# How does a helical minibinder fit a SnoaL-like domain?

The binder covers a patch of β-strands and neighbouring loops on its target, a SnoaL-like domain-containing protein from Actinomycetes. The strands offer small side chains and accessible backbone, along with an aspartate and an arginine. Against them lie the two helices of a 74-residue minibinder.

Target sequence: MATPVTSLDQLNLAFADRFNARDLDGLMALNVDDVVFVPAPGQPVQGEAAVRGALEQFLGLNLPISMVVRHVFQSGSTSLAIADWTITGTGPDGSEIALAGTTADVAAYDEEHGWRYVIDNPFGTA

Starting binder sequence: MSFLEQIIEGYRRQIEDNRRVVEEYKEELRQLREAGDPAYAEKIEETEEAIKAFELAIKNNEAELAALEAKLAQ

Co-folded model of the target and the binder:
Amino acid sequence: MATPVTSLDQLNLAFADRFNARDLDGLMALNVDDVVFVPAPGQPVQGEAAVRGALEQFLGLNLPISMVVRHVFQSGSTSLAIADWTITGTGPDGSEIALAGTTADVAAYDEEHGWRYVIDNPFGTA
Amino acid sequence: MSFLEQIIEGYRRQIEDNRRVVEEYKEELRQLREAGDPAYAEKIEETEEAIKAFELAIKNNEAELAALEAKLAQ
């Protein structure tokens, strides 16, 4: 399984690295089992198959993600991260693609798994 | 609110948020340029690219919103 993220400031970077490596299993390993993922504004999904399917749609663009972390707040074993992200470039059919947003991500820490997302909301300020 | 109306509202909120992000980046860019410090050259370039990406995303979202609004009117 993928390496745990033990430093909070590395969680969003690990997501971007695994996304850009097309490592879906590694991405899922950054989530708790019952993570809530929000692949469209106000439209959450939950459950391993639903979350995996939604991430596959983003990976299917075959474009890299760029993330810039603005804030990370921690209270004990819980954290909130705000990061700007973009996915831009020429898609598989030659079209110009531009997706962008600002996450509001909640993460939790445990010693076995490190930091993992509890709520992964790429449209967190929408 | 219907499911389609909820999706439309989500697009509206995302467009508004992305516009706010663009304005924040534009203000940051202005401040970086006024500083005149060559050490900021990379940050300036990154900020310019972020503005371009967000503005294109807004344009794309506006096109999608218009299509969804037309669908709702049917």
């Amino acid at each position: 399984m993928a390496t745990p993220v033990t430093s909070l400031d590395q969680l969003n970077l690990a997501f971007a690295d695994r996304f850009n490596a097309r490592d879906l299993d590694g991405l899922m390993a950054l989530n708790v089992d019952d993570v809530v993922f929000v692949p469209a504004p106000g439209q959450p999904v939950q459950g391993e198959a639903a979350v995996r399917g939604a991430l596959e749609q983003f990976l299917g663009l075959n474009l890299p993600i760029s993330m810039v972390v603005r804030h990370v707040f921690q209270s004990g074993s819980t954290s909130l991260a705000i990061a700007d992200w973009t996915i831009t470039g020429t898609g598989p059919d030659g079209s110009e693609i531009a997706l962008a947003g600002t996450t509001a991500d909640v993460a939790a820490y445990d010693e076995e798994h490190g930091w993992r997302y509890v709520i992964d909301n790429p449209f967190g300020t929408a | 609110m219907s499911f389609l109306e909820q999706i439309i509202e989500g697009y509206r909120r995302q467009i508004e948020d992305n516009r706010r992000v663009v304005e924040e980046y534009k203000e940051e860019l202005r401040q970086l340029r006024e500083a005149g410090d060559p050490a900021y050259a990379e940050k300036i370039e990154e900020t310019e690219e972020a503005i371009k990406a967000f503005e294109l995303a807004i344009k794309n979202n506006e096109a999608e919103l218009a299509a969804l609004e037309a669908k709702l009117a049917q």

Every structure and binding outcome here is computed, and none is measured. Each step makes its substitutions in the best design so far and is compared with that design.

## Step 1: G10A and D17N

Do G10A and D17N weaken or strengthen the binder's grip on the target?

They are predicted to strengthen it, and both are carried forward. In the first helix, Gly10 hardly reaches the target's loop residue Pro41, whereas Ala10 rests against it. Binder Tyr11 also settles on that proline, and binder Ile7 on target Gln43. Asn17 stays against target Thr125 and Ala126 without the hydrogen bonds Asp17 makes. Alanine may steady the helix while filling a gap, but neither substitution is tested alone.

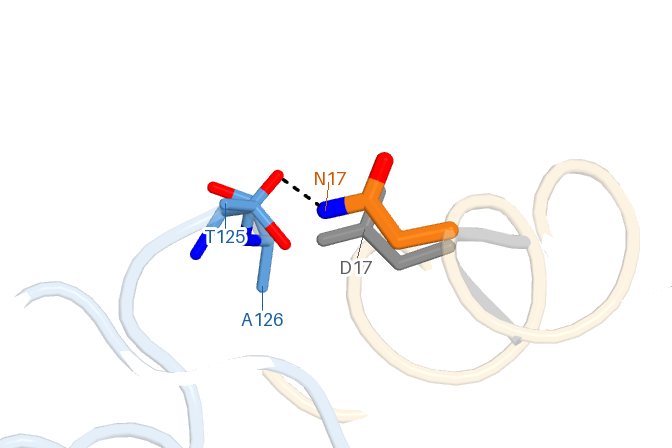
D17N, with the old side chain in gray, the new one in orange, and target Thr125 and Ala126 in blue. The close-ups each come from a single predicted structure, whose polar contacts are dashed; a bond that most other predictions lack is treated as absent in the text.

## Step 2: R13W

With R13W, does the binder become less sticky toward the target?

Yes, it is predicted to be less sticky, so Arg13 stays. Either side chain reaches from the first helix to target Ala126, and binder Asn17 even gains a hydrogen bond to target Thr102. The contacts do not explain the decline, though arginine's charge or flexibility may matter.

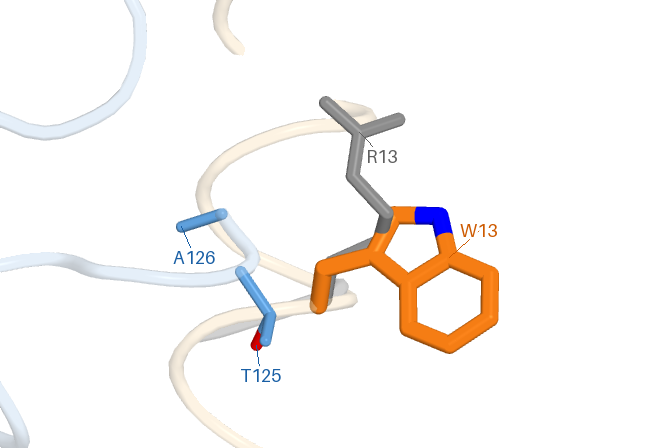
R13W beside target Thr125 and Ala126.

## Step 3: R13D and A53K

What happens to binding with R13D and A53K?

It likely goes down, according to the prediction, and neither is kept. Binder Asp13 still touches target Ala126, while Lys53, in the second helix, extends alanine's contact with target Thr86 to Thr88. Since packing is retained, the altered charges may be responsible.

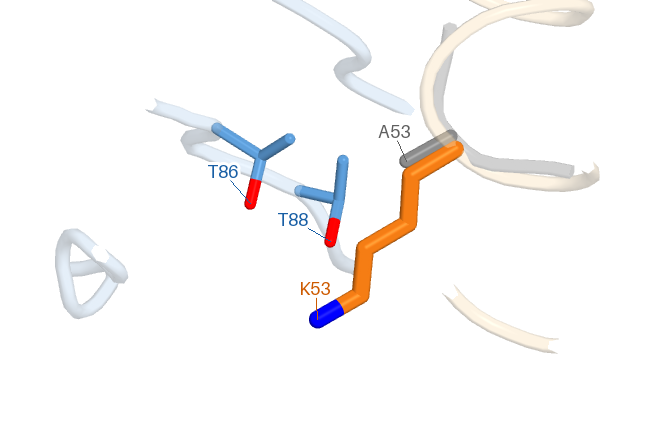
A53K beside target Thr86 and Thr88.

## Step 4: N17Y and N18W

Do N17Y and N18W loosen or tighten the grip?

They greatly loosen the predicted grip and are dropped. In the best design so far, binder Asn17 lies against target Thr125 and Ala126, and binder Asn18 hydrogen-bonds to the backbone of target Ala100. The variant cannot be placed reliably on the target, perhaps because bulky rings do not fit where these small amides sit.

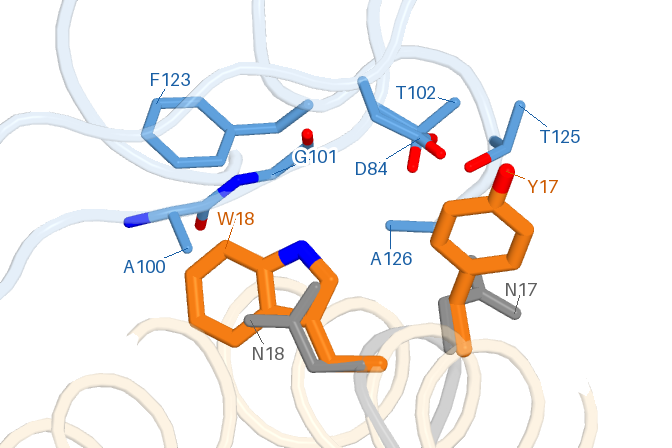
N17Y and N18W overlaid on the earlier design's pose, near target Ala100, Thr125 and Ala126.

## Step 5: R13K and E24V

Does the binder become less sticky with R13K and E24V?

Yes, far less sticky in the prediction, so neither stays. Binder Lys13 keeps the contact with target Ala126, but Val24 only grazes target Arg70, with which Glu24 forms a salt bridge. Binder Asn17 also trades its contact with target Ala126 for a hydrogen bond to Thr102. Losing the charge pair is a plausible cause, although E24V is not isolated.

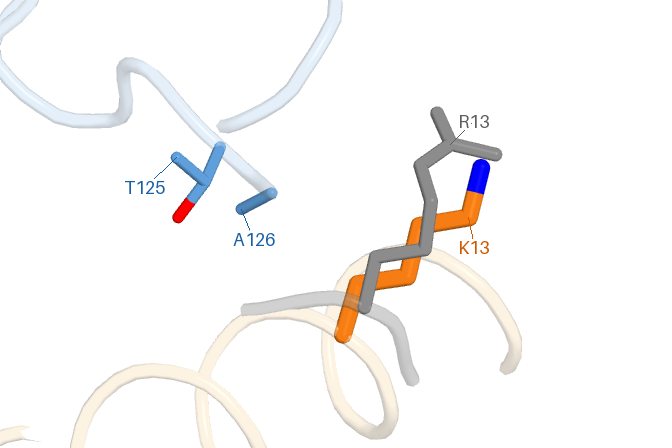
R13K beside target Thr125 and Ala126.

## Step 6: E24Y and F54H

What happens to binding in the E24Y and F54H variant?

It is expected to fall sharply, and the pair is discarded. No dependable bound arrangement emerges. Tyrosine lacks the charge that pairs binder Glu24 with target Arg70. In the second helix, histidine puts a smaller, more polar ring where Phe54 covers target Thr86, Ala100 and Gly101. Either change could be costly.

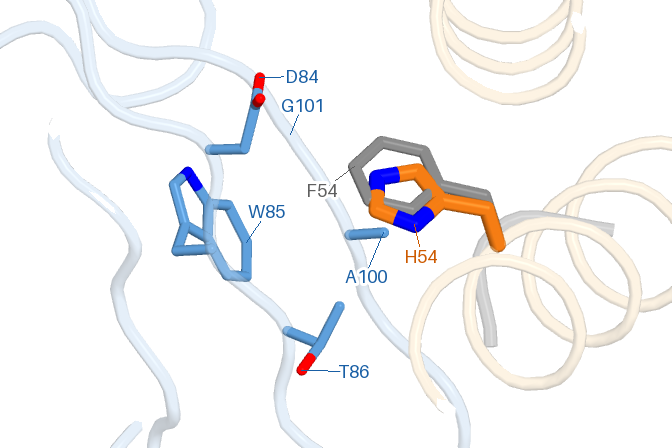
F54H among target Asp84, Thr86, Ala100 and Gly101.

## Step 7: Q14F and F54Y

Is the grip weakened or strengthened by Q14F and F54Y?

The computed grip is much weaker, and both are left behind. Binder Phe14 keeps glutamine's contacts with target Pro41, Phe123 and Ala126 and adds Gly101, but loses the hydrogen bond to the Ala100 backbone. Binder Tyr54 retains its packing and adds hydrogen bonds to the backbone of target Trp85 and Gly101. These may not repay the lost bond or the cost of burying a hydroxyl.

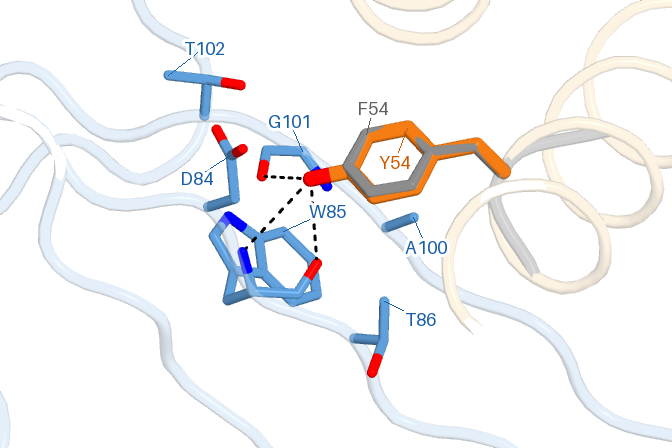
F54Y among target Trp85, Thr86, Ala100 and Gly101.

## Step 8: A53N and L56A

With A53N and L56A, is the binder less sticky?

No, it is modelled as about equally sticky, and the best design so far is unchanged. Binder Asn53 keeps its contact with target Thr86 and adds packing and a hydrogen bond with Thr88. A turn further along, shortening Leu56 to alanine gives up most of the contact with target Ala98. Gain and loss may cancel, or both may be minor.

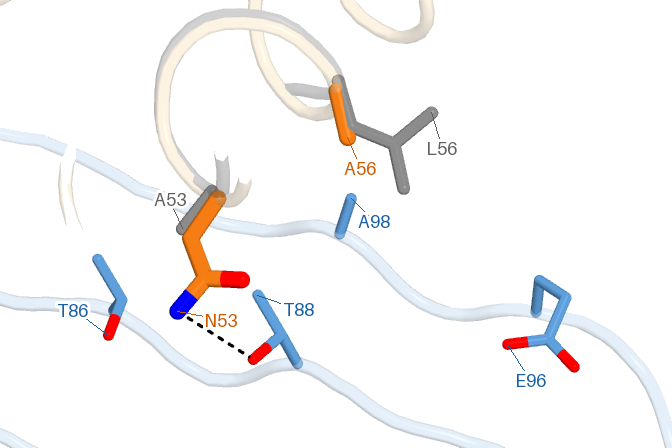
A53N and L56A near target Thr86, Thr88 and Ala98.

## Step 9: A10S and Y25F

What becomes of binding with A10S and Y25F?

Predicted binding drops steeply, so neither is retained. Binder Phe25 touches target Asp84 but lacks the hydroxyl through which Tyr25 hydrogen-bonds to it, which may leave the carboxylate covered without a partner. Binder Ser10 still meets target Pro41, yet binder Tyr11 and Gln14 lose that proline, and Ile7 leaves target Gln43. The damage could come from either end of the helix.

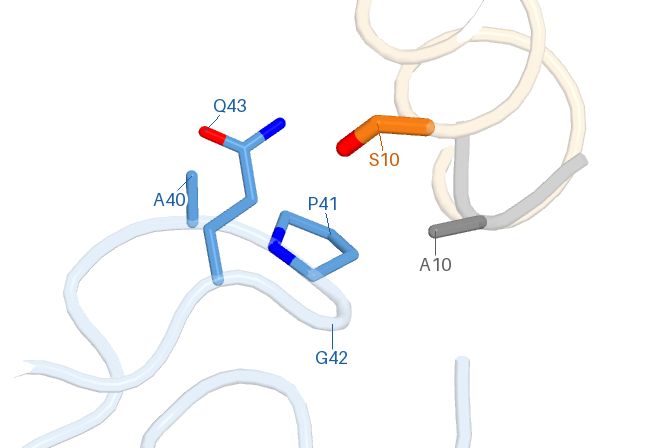
A10S beside target Ala40, Pro41, Gly42 and Gln43.

## Step 10: Q14E and Y25W

Do Q14E and Y25W weaken or strengthen the hold on the target?

They weaken the predicted hold severely and are set aside. The variant has no trustworthy placement, so only the old contacts offer clues. Charged glutamate cannot donate a hydrogen bond, as binder Gln14 may do to the backbone of target Ala100. Tryptophan adds bulk and removes the hydroxyl linking binder Tyr25 to target Asp84.

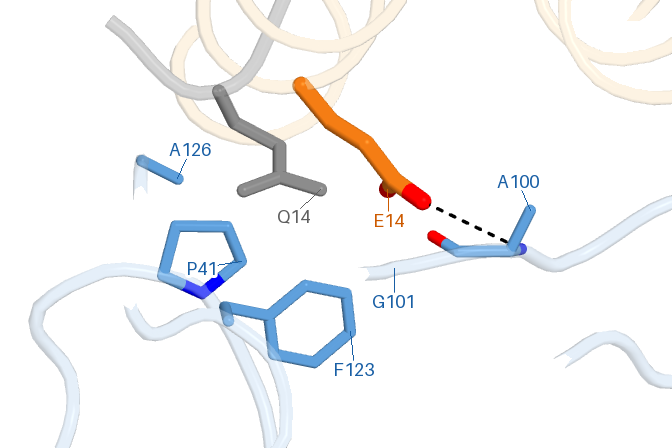
Q14E near target Pro41, Ala100 and Phe123.

## Step 11: Q14H and N60S

Does the binder lose stickiness with Q14H and N60S?

No, it is predicted to become stickier, and both join the best design so far. Binder His14 keeps the hydrogen bond to the backbone of target Ala100 and the packing against Pro41 and Phe123, while letting go of Ala126. Binder Ser60 only brushes target Ala98, whose backbone Asn60 hydrogen-bonds to. With no contact gained, the cause is unclear. Histidine may suit the site because it combines a flat ring with hydrogen bonding, but serine could also contribute.

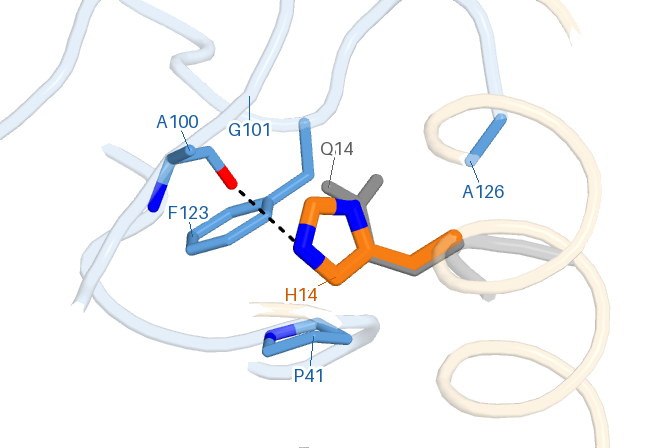
Q14H near target Pro41, Ala100 and Phe123.

## Step 12: N17K and Y25A

What happens to binding with N17K and Y25A?

It likely goes far down, by the prediction, and both are dropped. No convincing complex appears. In the best design so far, binder Asn17 touches and hydrogen-bonds to target Thr125, where a long, charged lysine may fit poorly. Alanine cannot replace the bond from binder Tyr25 to target Asp84.

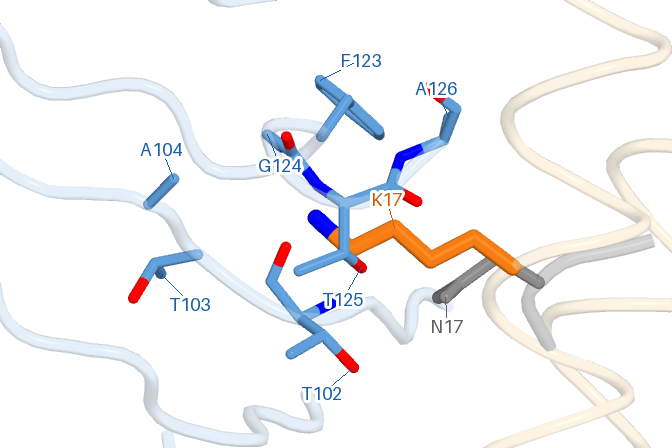
N17K overlaid on the earlier design's pose, near target Thr102, Phe123 and Thr125.

## Step 13: R20L

Does R20L weaken or strengthen the grip?

Neither, as the computed grip is essentially unchanged, and Arg20 stays. Neither arginine nor leucine makes lasting contact with the target from this first-helix position, which probably explains why trading a charge for a hydrophobic group matters so little.

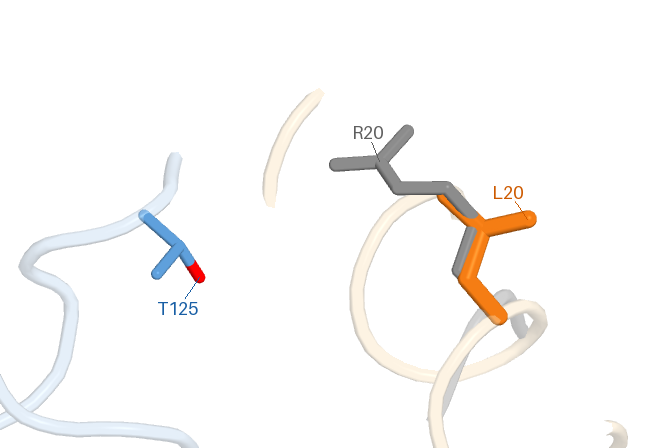
R20L with target Thr125.

## Step 14: Y11W and L56Y

With Y11W and L56Y, does the binder become less sticky?

No, its predicted stickiness is about the same, and the pair is not adopted. Binder Trp11 rests on target Pro41 as tyrosine does. Binder Tyr56 meets target Ala98 more fully than leucine, while binder Asn17 loses its packing against target Thr125. There seems to be room for larger rings here, but no net reward.

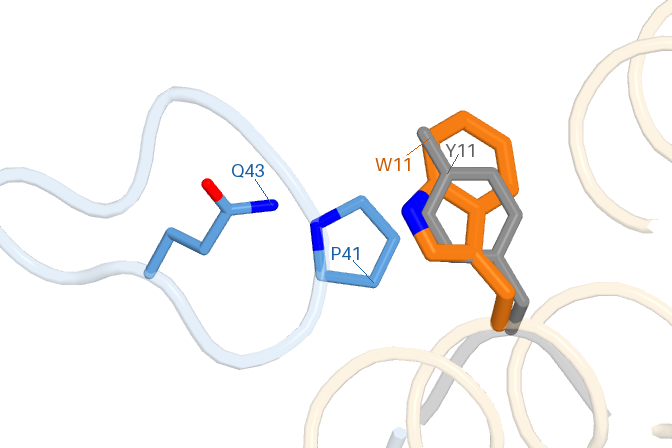
Y11W beside target Pro41 and Gln43.

## Step 15: F54L

What happens to binding in the F54L variant?

It is predicted to fall sharply, so Phe54 remains. This binder ring lies across target Asp84, Thr86, Ala100 and Gly101, and with leucine the binder finds no reliable position. Because the substitution is made alone, it suggests that being hydrophobic is not enough. The target's alanine and glycine probably leave a shallow floor that a broad, flat ring covers better than a branched chain.

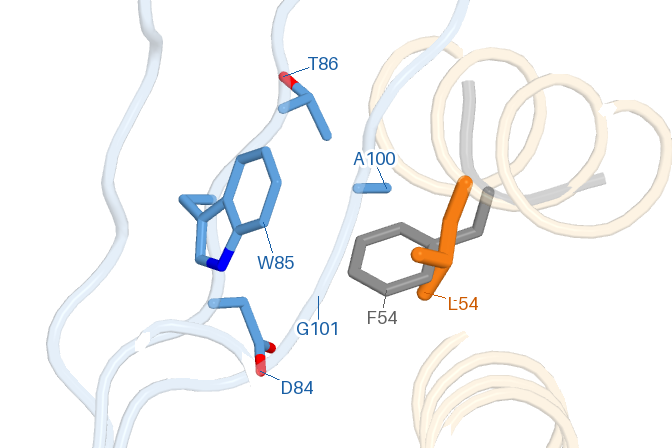
F54L overlaid on the earlier design's pose, with target Asp84, Thr86, Ala100 and Gly101.

## Step 16: E64I

Does E64I loosen or tighten the grip?

It tightens the predicted grip and is carried forward. Neither glutamate nor isoleucine touches the target consistently from this second-helix position, and binder Asn17 loses its packing against target Thr125, so the contacts do not explain the gain. An effect on the binder's own packing or overall charge is possible.

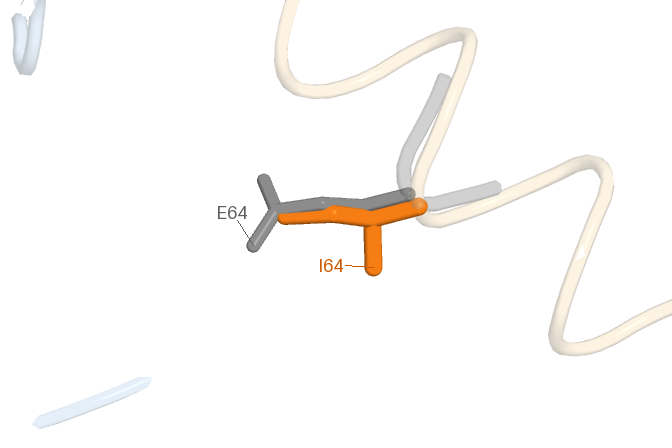
E64I, with no target residue close enough to be drawn.

## Step 17: N18D and L56M

Is the binder less sticky with N18D and L56M?

Yes, it is expected to be less sticky, and neither is kept. Binder Met56 contacts target Ala98 just as leucine does. Binder Asp18, however, only skims target Ala100 and Gly101, losing asparagine's hydrogen bond to the Ala100 backbone. Aspartate has a similar shape but no side-chain donor, making it the likelier cause, though it is not tested alone.

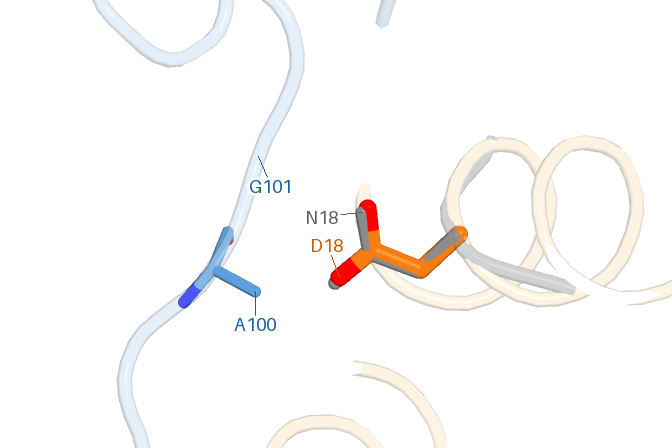
N18D beside target Ala100 and Gly101.

## Step 18: F54L

What does F54L do to binding now that the binder carries Ile64?

Predicted binding again goes far down, and Phe54 is retained. Without the ring spanning target Asp84, Thr86, Ala100 and Gly101, the binder's placement is once more uncertain. Ile64 apparently cannot compensate.

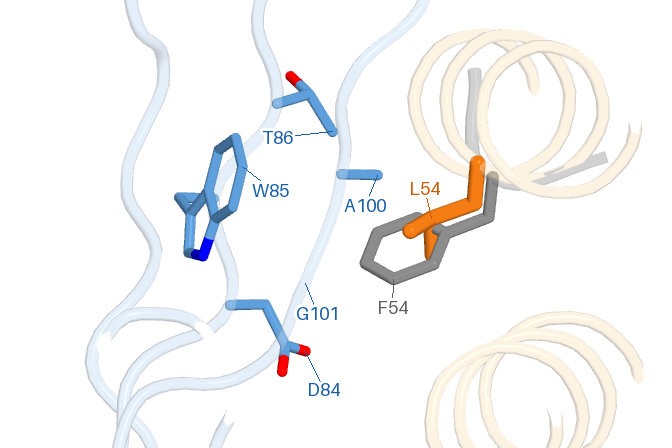
F54L superimposed on the earlier design's pose, near target Asp84, Thr86, Ala100 and Gly101.

## Step 19: V21R and F54E

Do V21R and F54E weaken or strengthen the grip?

They greatly weaken the modelled grip and are discarded. No credible bound structure results. Binder Val21 lightly touches target Arg70, Asp84 and Thr102, so arginine could crowd the site or repel Arg70. Replacing binder Phe54 with glutamate removes the ring and may bring a negative charge beside target Asp84.

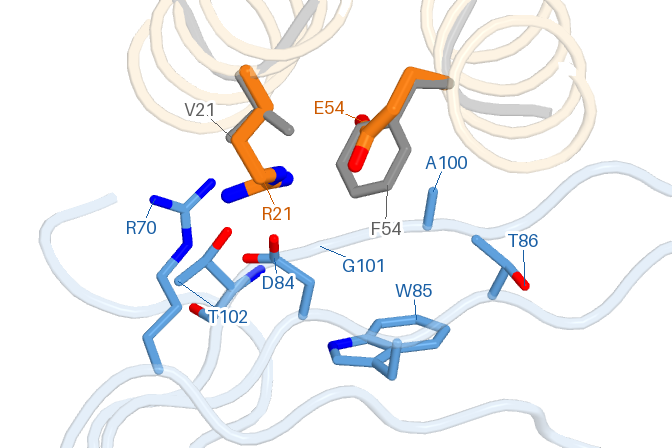
V21R and F54E overlaid on the earlier design's pose, near target Arg70, Asp84, Thr86 and Thr102.

## What does this target want from a binder?

The best design overall comes from step 16 and carries G10A, Q14H, D17N, N60S and E64I. It is predicted to bind far better than the starting design, with a confidently modelled interface.

Final binder sequence: MSFLEQIIEAYRRHIENNRRVVEEYKEELRQLREAGDPAYAEKIEETEEAIKAFELAIKSNEAILAALEAKLAQ

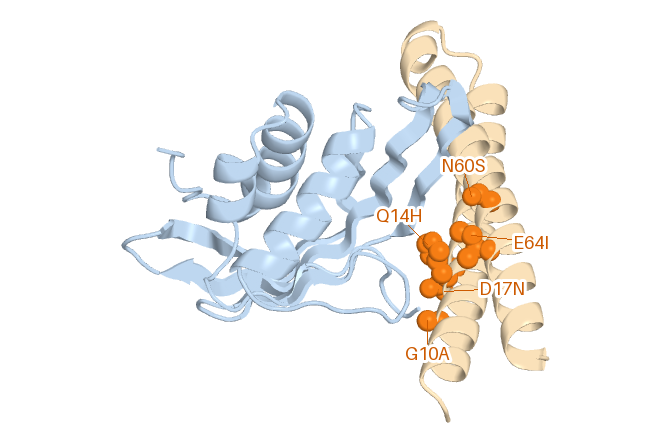
The final complex, with the target in pale blue, the binder in pale orange and side chains that differ from the start as orange spheres.

The predictions favor a flat, nonpolar ring at binder position 54, covering the target strands around Thr86, Ala100 and Gly101. Every variant that replaces this phenylalanine fares far worse. They also favor matched polar partners along the first helix, although that evidence comes from paired substitutions: binder His14 and Asn18 hydrogen-bond to the backbone of target Ala100, Asn17 to target Thr125 and Tyr25 to target Asp84, while binder Glu24 forms a salt bridge with target Arg70.

At the target's Pro41 and Gln43 loop, the favored design offers a small Ala10 flanked by Ile7 and Tyr11. Beside target Ala126, binder position 13 does better with arginine than tryptophan. Binder positions 11, 20 and 56 appear more forgiving, and isoleucine is favored over glutamate at 64 despite making no steady contact.

The predictions argue against removing the binder's hydrogen-bond donors at 14, 18 and 25, crowding 17 and 18 with large side chains, neutralizing Glu24 and, most clearly, giving up Phe54.